Side-chain changes in a nanobody modelled against a fungal cytochrome b5 domain

The binder covered a surface of helices and loops, rich in aromatic side chains, on a fungal cytochrome b5 heme-binding domain-containing protein. All structures and outcomes were computational predictions, not experimental measurements.

Target sequence: MLWQTYTPAELSRFDGSSEQDKRILMGVQGRVFDVTASAGFYGPGGPYENFAGRDASRGLALQSFDADVLTPTDQPLDTLQDLTQAQKENLQGWLEMYANKYTECGEIRNPPLK

Starting nanobody sequence: EVKLVESGGGLVQPGGSLRLSCAASGSFFSPDLMGWYRQTPGKQRDLVADITETGFTLYGDSVKGRFTISRDNTKNTVYLQMNSLKPEDTAVYYCYGYDEDEPMYWGQGTQVTVSS

Residues were numbered sequentially along each chain, not by an antibody scheme. In the starting model, the binder's CDR2 lay against a hydrophobic patch formed by target Y48, F51, L60, F65 and W94, and made hydrogen bonds to the target loop from Q63 to F65. CDR1 and CDR3 met target F41, near S38 and K101. Every change was made in the binder, and each mutant was compared with the parent sequence, meaning the best design up to that point.

Y98W, in CDR3, was neither favored nor disfavored by the calculation. The tyrosine had hydrogen-bonded to target S38 and touched F41 and K101, whereas the tryptophan lay against target G40, F41 and P47. Binder Y96 and M104 lost contact with F41, so the gains and losses may have cancelled.

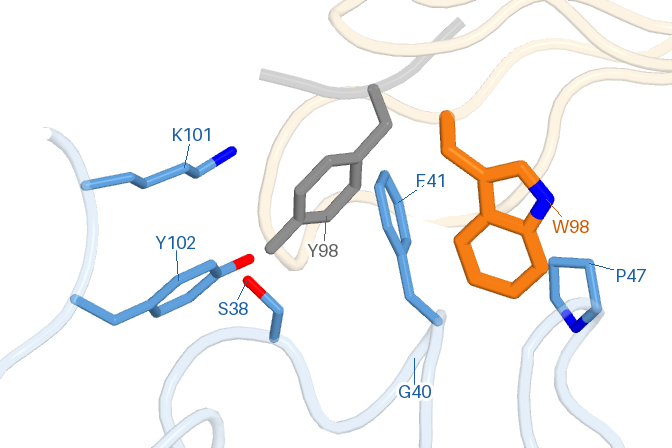
Y98W near target S38, G40, F41 and P47, with the old side chain gray, the new one orange and target residues blue. The close-ups each come from a single predicted structure, whose polar contacts are dashed; a bond that most other predictions lack is treated as absent in the text.

The calculation favored F56L, in CDR2. The leucine kept the phenylalanine's contacts with target G93 and W94 and gave up the one with N90. A smaller hydrophobic group may have fitted this helix face more comfortably, although no new contact accounted for the gain. F56L entered the parent sequence.

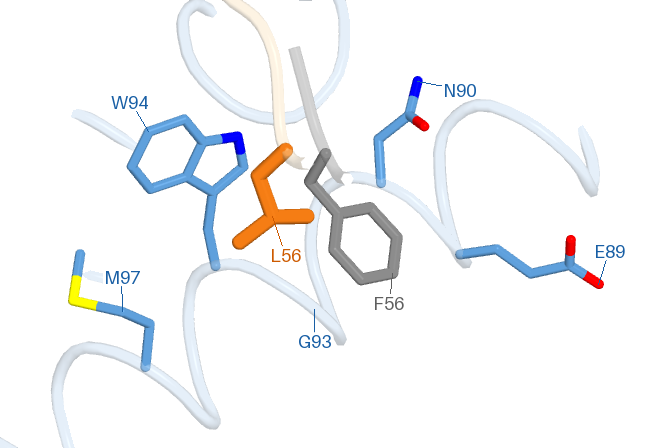
F56L beside target N90, G93 and W94.

Y98K was favored and was also carried forward. Where the tyrosine had touched target S38 and F41, the lysine touched G40 and F41, a surface suited to the hydrocarbon part of its side chain. Binder E100 gained a hydrogen bond to target S38, and binder L56 reached target M97. These gains apparently outweighed several losses, including the salt bridge from binder D32 to target K101.

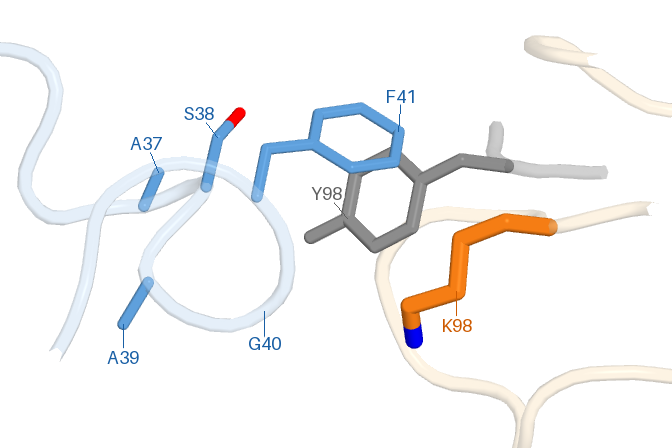
Y98K beside target S38, G40 and F41.

K98W was disfavored by the calculation. The tryptophan kept the lysine's contacts with target G40 and F41 and added P47, which binder M104 no longer touched. Binder D32 regained its salt bridge to target K101. The contacts did not explain the decline, but it agreed with the earlier finding that tryptophan only matched tyrosine here.

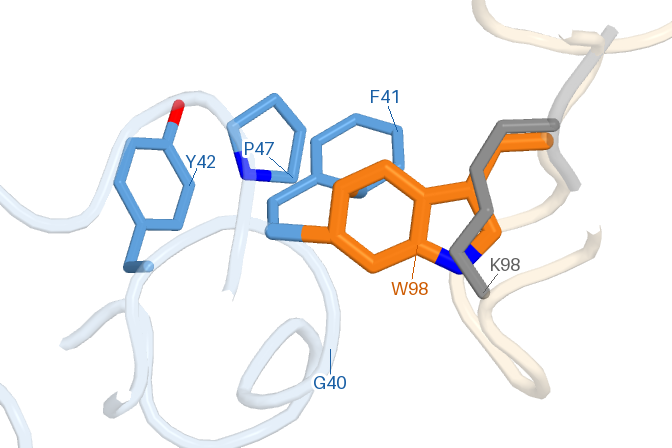
K98W against target G40, F41 and P47.

The double mutant D50G+K98R was strongly disfavored. In CDR2, D50 had rested against target Y48 and hydrogen-bonded to it, while glycine scarcely reached that residue. The arginine added a hydrogen bond to the backbone of target G40, but binder L58 lost contact with target F65 and binder E100 lost its bond to S38. Removing the partner of Y48 was a plausible cause, though neither change was tested alone.

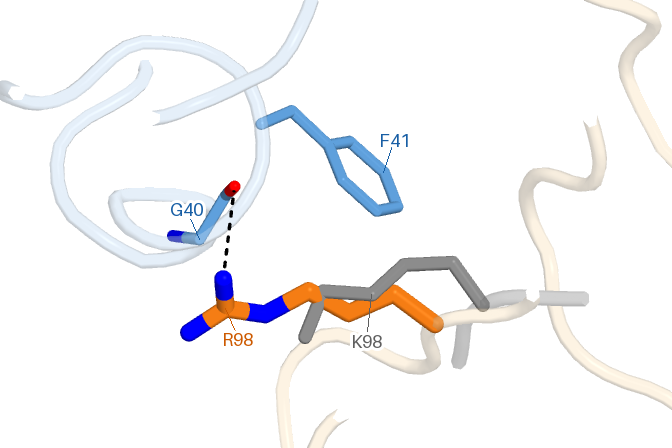
K98R beside target G40 and F41.

For D32E, in CDR1, the calculation showed no clear preference. The longer glutamate kept the contact with target F41 and formed a salt bridge to target K101. Such exposed ion pairs often contribute little because water competes for both charges, and the parent sequence kept D32.

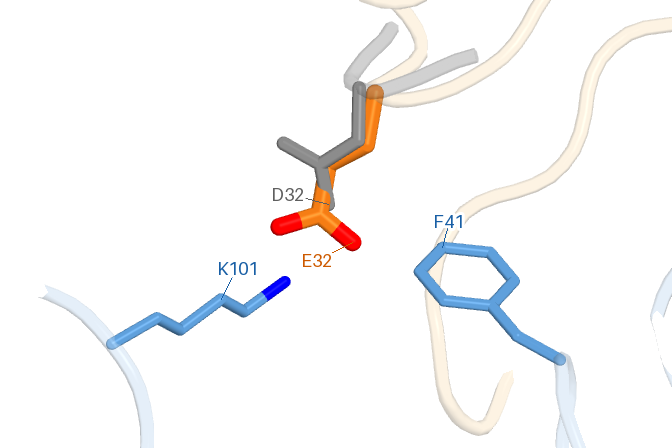
D32E near target F41 and K101.

The calculation disfavored K98Y+D99T, both in CDR3. The tyrosine touched target G40 and F41 as the lysine had, the threonine lost the aspartate's marginal contact with F41, and binder E100 lost its hydrogen bond to target S38. The result matched the earlier preference for lysine over tyrosine, but the share due to D99T was unknown.

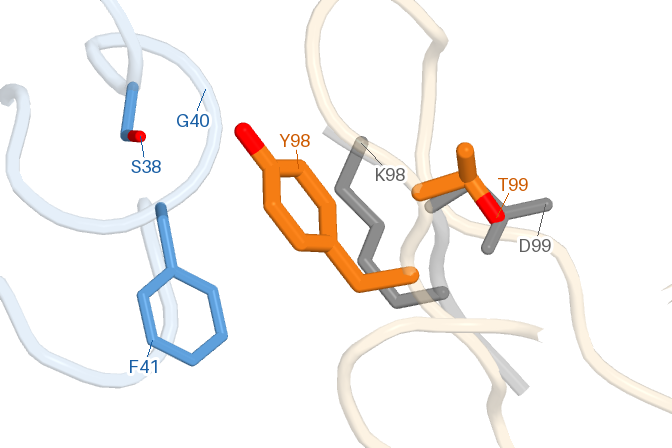
K98Y+D99T near target S38, G40 and F41.

K98F was disfavored. The ring lay against target S38 and F41 instead of G40 and F41. Binder E100 lost both its hydrogen bond to S38 and its salt bridge to target K101, which paired with binder D32. In this mutant, a rigid ring appeared to unsettle the neighboring polar contacts.

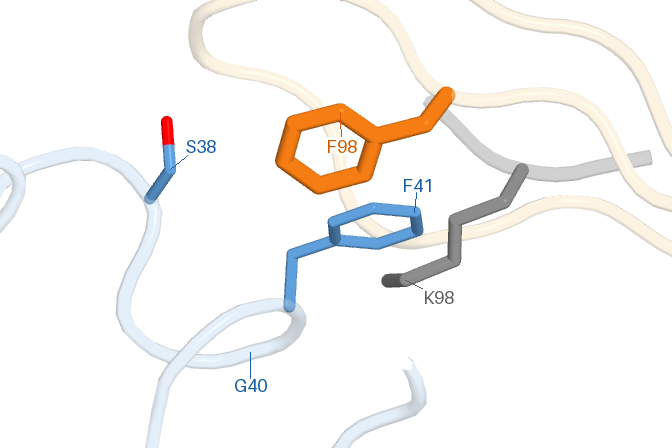
K98F beside target S38, G40 and F41.

D32E+L58T was heavily disfavored by the calculation, and the mutant could not be placed reliably on the target. In the parent sequence, L58 of CDR2 sat among target Y48, F51, L60, Q63, S64, F65 and W94. Because D32E alone had been neutral, the likelier cause was the short, polar threonine, which would fill this hydrophobic pocket poorly.

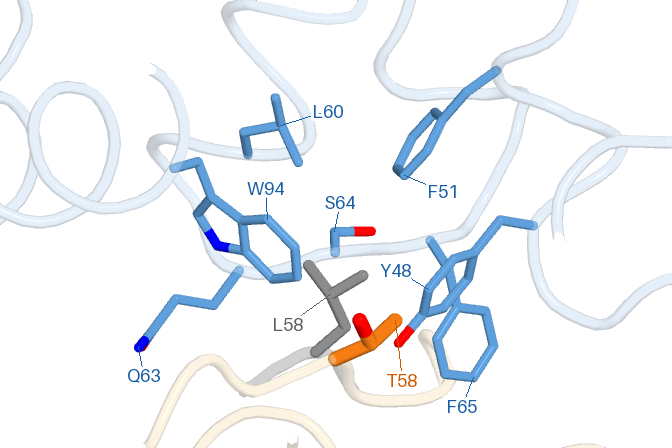
L58T, laid onto the pose of the parent sequence, among target Y48, F51, L60, F65 and W94.

The calculation strongly disfavored L58I. The isoleucine kept most of the leucine's contacts but no longer reached target L60, and binder Y59 lost its backbone hydrogen bond to target F65. Isoleucine matches leucine in size but branches closer to the backbone, so the pocket seemed to select for shape as well as hydrophobicity.

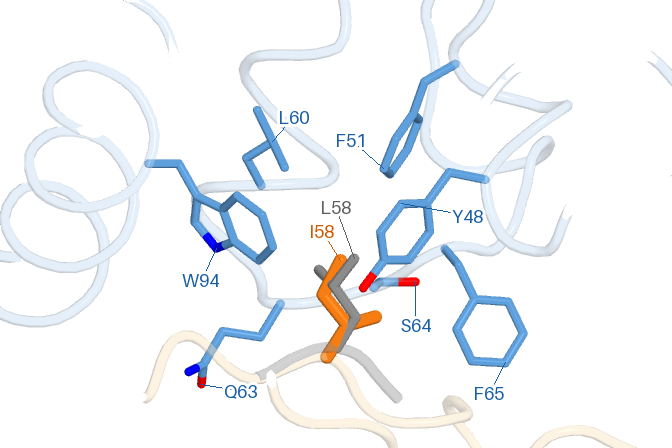
L58I among target Y48, F51, L60, F65 and W94.

Y59W, in CDR2, was disfavored. Both residues made backbone-to-backbone hydrogen bonds with target Q63 and F65, and the tryptophan added a contact with Q63. With nothing visibly lost, the contacts offered no explanation.

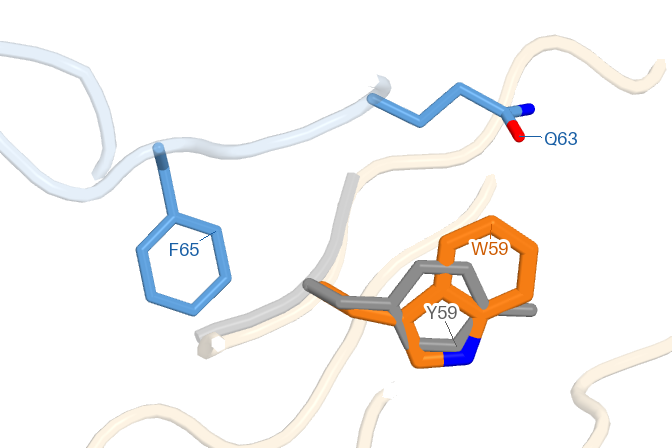
Y59W beside target Q63 and F65.

E100L, in CDR3, was disfavored by the calculation. The glutamate had hydrogen-bonded to target S38, touched F41 and formed a salt bridge with target K101. The leucine only rested against target A37 and S38, and binder L58 lost contact with target L60. This polar edge of the site probably needed a side chain able to pair with a hydroxyl group and a positive charge.

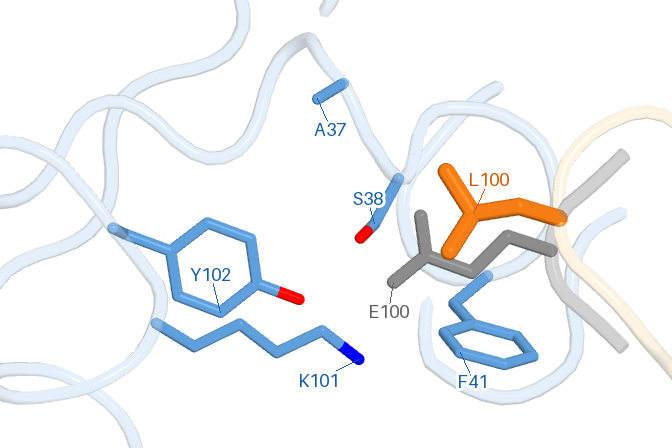
E100L near target A37, S38, F41 and K101.

The calculation favored T57A+M104F, and both changes joined the parent sequence. In CDR2, the alanine gave up the threonine's hydrogen bond to target Q63 and only grazed Q63 and W94. In CDR3, the phenylalanine brushed target G45 and P47, where the methionine had rested on P47. Binder Y59 gained contact with Q63, while binder L58 lost target S64. These shifts did not clearly explain the gain, and neither change could be credited alone.

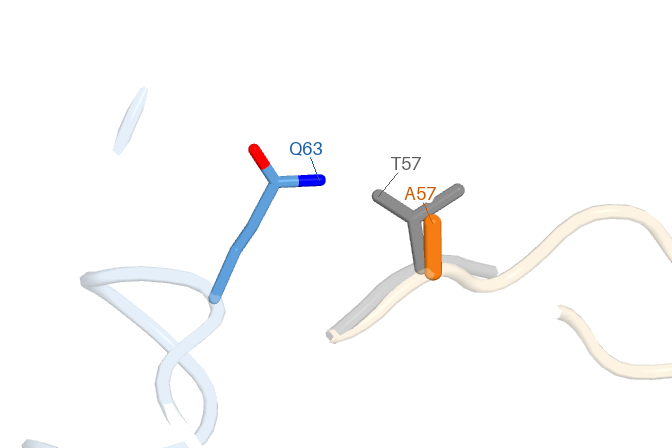
T57A beside target Q63.

Tested in this new parent sequence, D32E was neither favored nor disfavored. The glutamate again kept the contact with target F41 and added a salt bridge to target K101. That bridge may have been redundant, since binder E100 already paired with the same lysine.

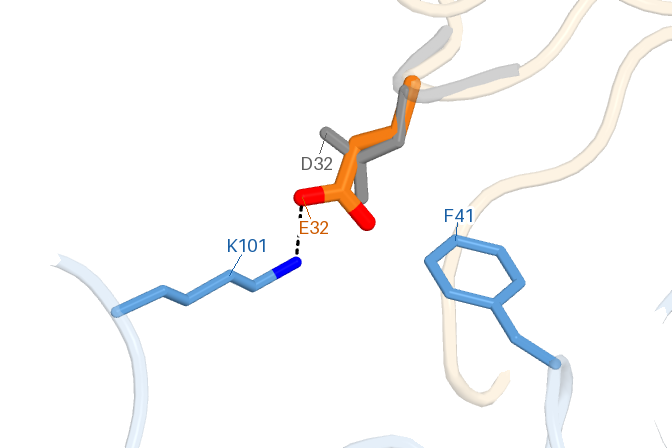
D32E with target F41 and K101.

T54Y, in CDR2, left the calculation essentially indifferent and was not kept. The threonine had made no stable contact with the target, whereas the tyrosine reached target M97. Aromatic rings often pair well with methionine, but this contact at the rim of the site brought no evident benefit.

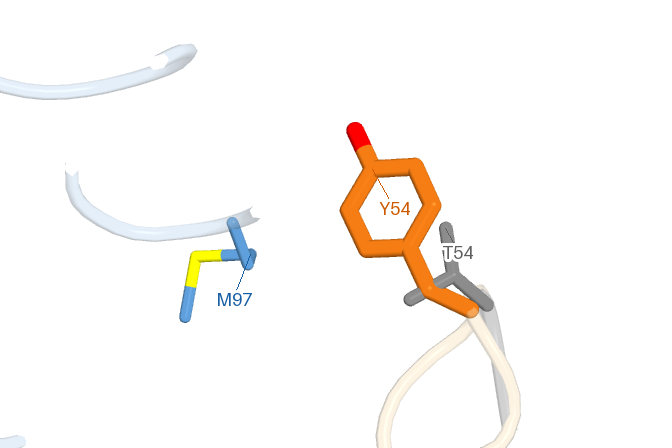
T54Y beside target M97.

K98W+D101S, both in CDR3, was disfavored. The tryptophan touched target G40, F41 and P47, all of which the lysine reached in this parent sequence. The serine lost the hydrogen bond from binder D101 to the backbone of target G40, and binder D32 moved off target F41. Because K98W had already been disfavored alone, the cost of the lost bond remained uncertain.

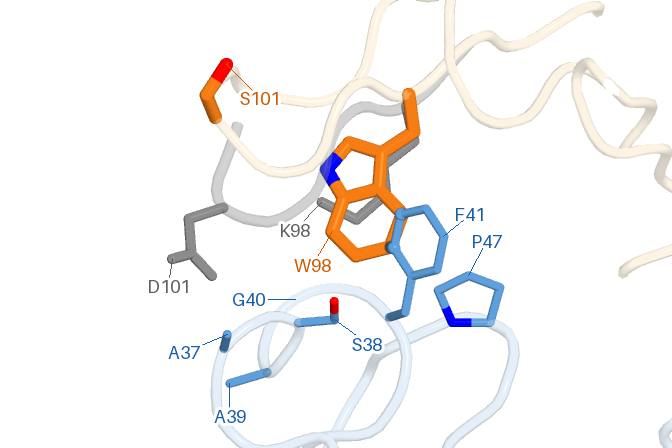
K98W+D101S near target G40, F41 and P47.

L58W+Y59S was strongly disfavored by the calculation, which found no dependable placement for the mutant. In the parent sequence, L58 filled the hydrophobic pocket and Y59 lay along target Q63 and F65. Tryptophan was probably too bulky for the pocket, although the loss of the tyrosine ring may have contributed.

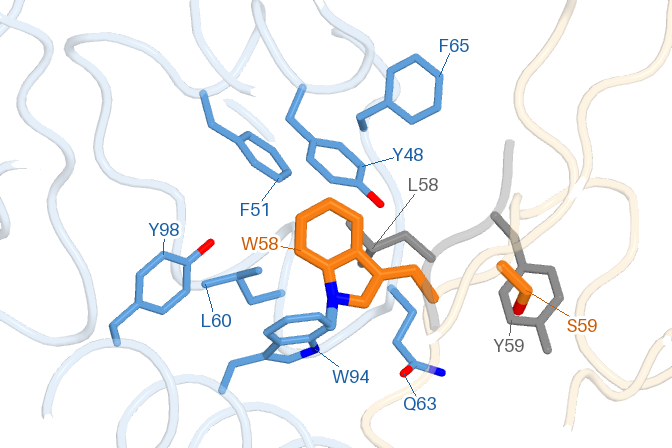
L58W+Y59S with target Y48, F51, L60, Q63, F65 and W94.

F29G, in CDR1, was neutral in the calculation. Neither the phenylalanine nor the glycine made a lasting contact with the target, consistent with a position outside the interface. The parent sequence kept F29.

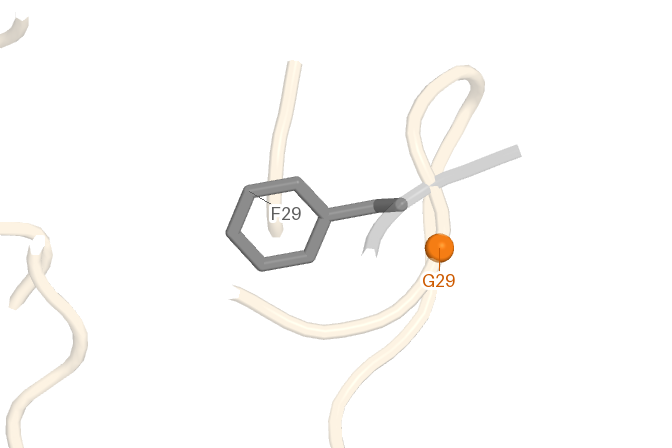
F29G, with no target residue close enough to be drawn.

The calculation disfavored L58F by a wide margin. The ring kept all of the leucine's pocket contacts and added target S64, and the backbone of binder A57 bonded to target Q63. However, binder Y59 lost its backbone bond to target F65 and no longer rested against Q63, and binder L56 left target M97. The larger residue may have pushed CDR2 out of alignment, breaking the same backbone bond as L58I.

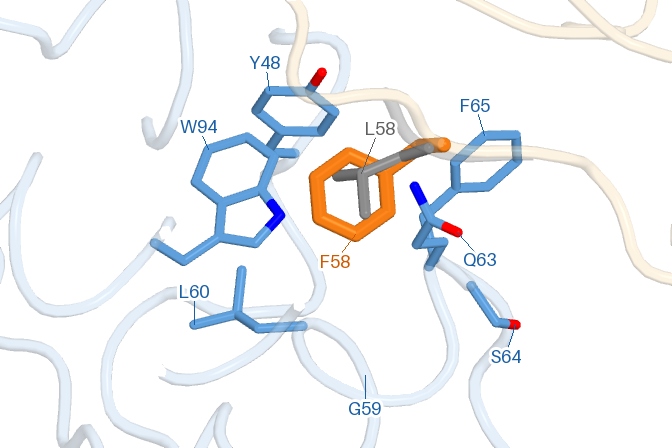
L58F among target Y48, L60, Q63, F65 and W94.

The best design overall carried F56L+T57A+Y98K+M104F. It was strongly favored over the starting nanobody, and its interface was predicted with confidence.

Final nanobody sequence: EVKLVESGGGLVQPGGSLRLSCAASGSFFSPDLMGWYRQTPGKQRDLVADITETGLALYGDSVKGRFTISRDNTKNTVYLQMNSLKPEDTAVYYCYGKDEDEPFYWGQGTQVTVSS

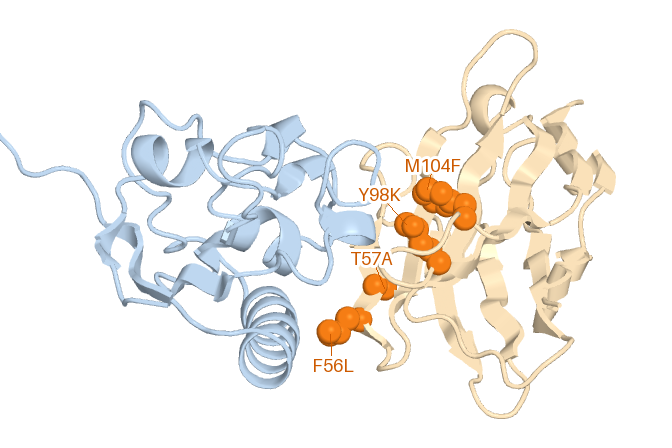
The final complex, with the target pale blue, the binder pale orange and the side chains that differ from the start as orange spheres.

The predictions favored an interface centered on binder L58, in the pocket formed by target Y48, F51, L60, F65 and W94. Every mutant that replaced this leucine was strongly disfavored, whether the substitute was polar, differently branched or aromatic. Beside it, the favored arrangement kept the backbone hydrogen bonds from binder 59 to target Q63 and F65, with tyrosine preferred to tryptophan. Leucine was preferred to phenylalanine at binder 56, against target G93 and W94. Binder D50, the partner of target Y48, appeared worth keeping, although it was replaced only in a double mutant.

Around target G40 and F41, the predictions favored the flexible lysine over aromatic rings at binder 98, and glutamate over leucine at binder 100, facing target S38 and K101. Alanine at binder 57 and phenylalanine at 104 were supported only as a pair. A further salt bridge from binder 32 or an added ring at 54 gave no predicted advantage. The changes to avoid were those that altered the pocket leucine, put a ring at binder 98 or removed the polar contacts of binder 100.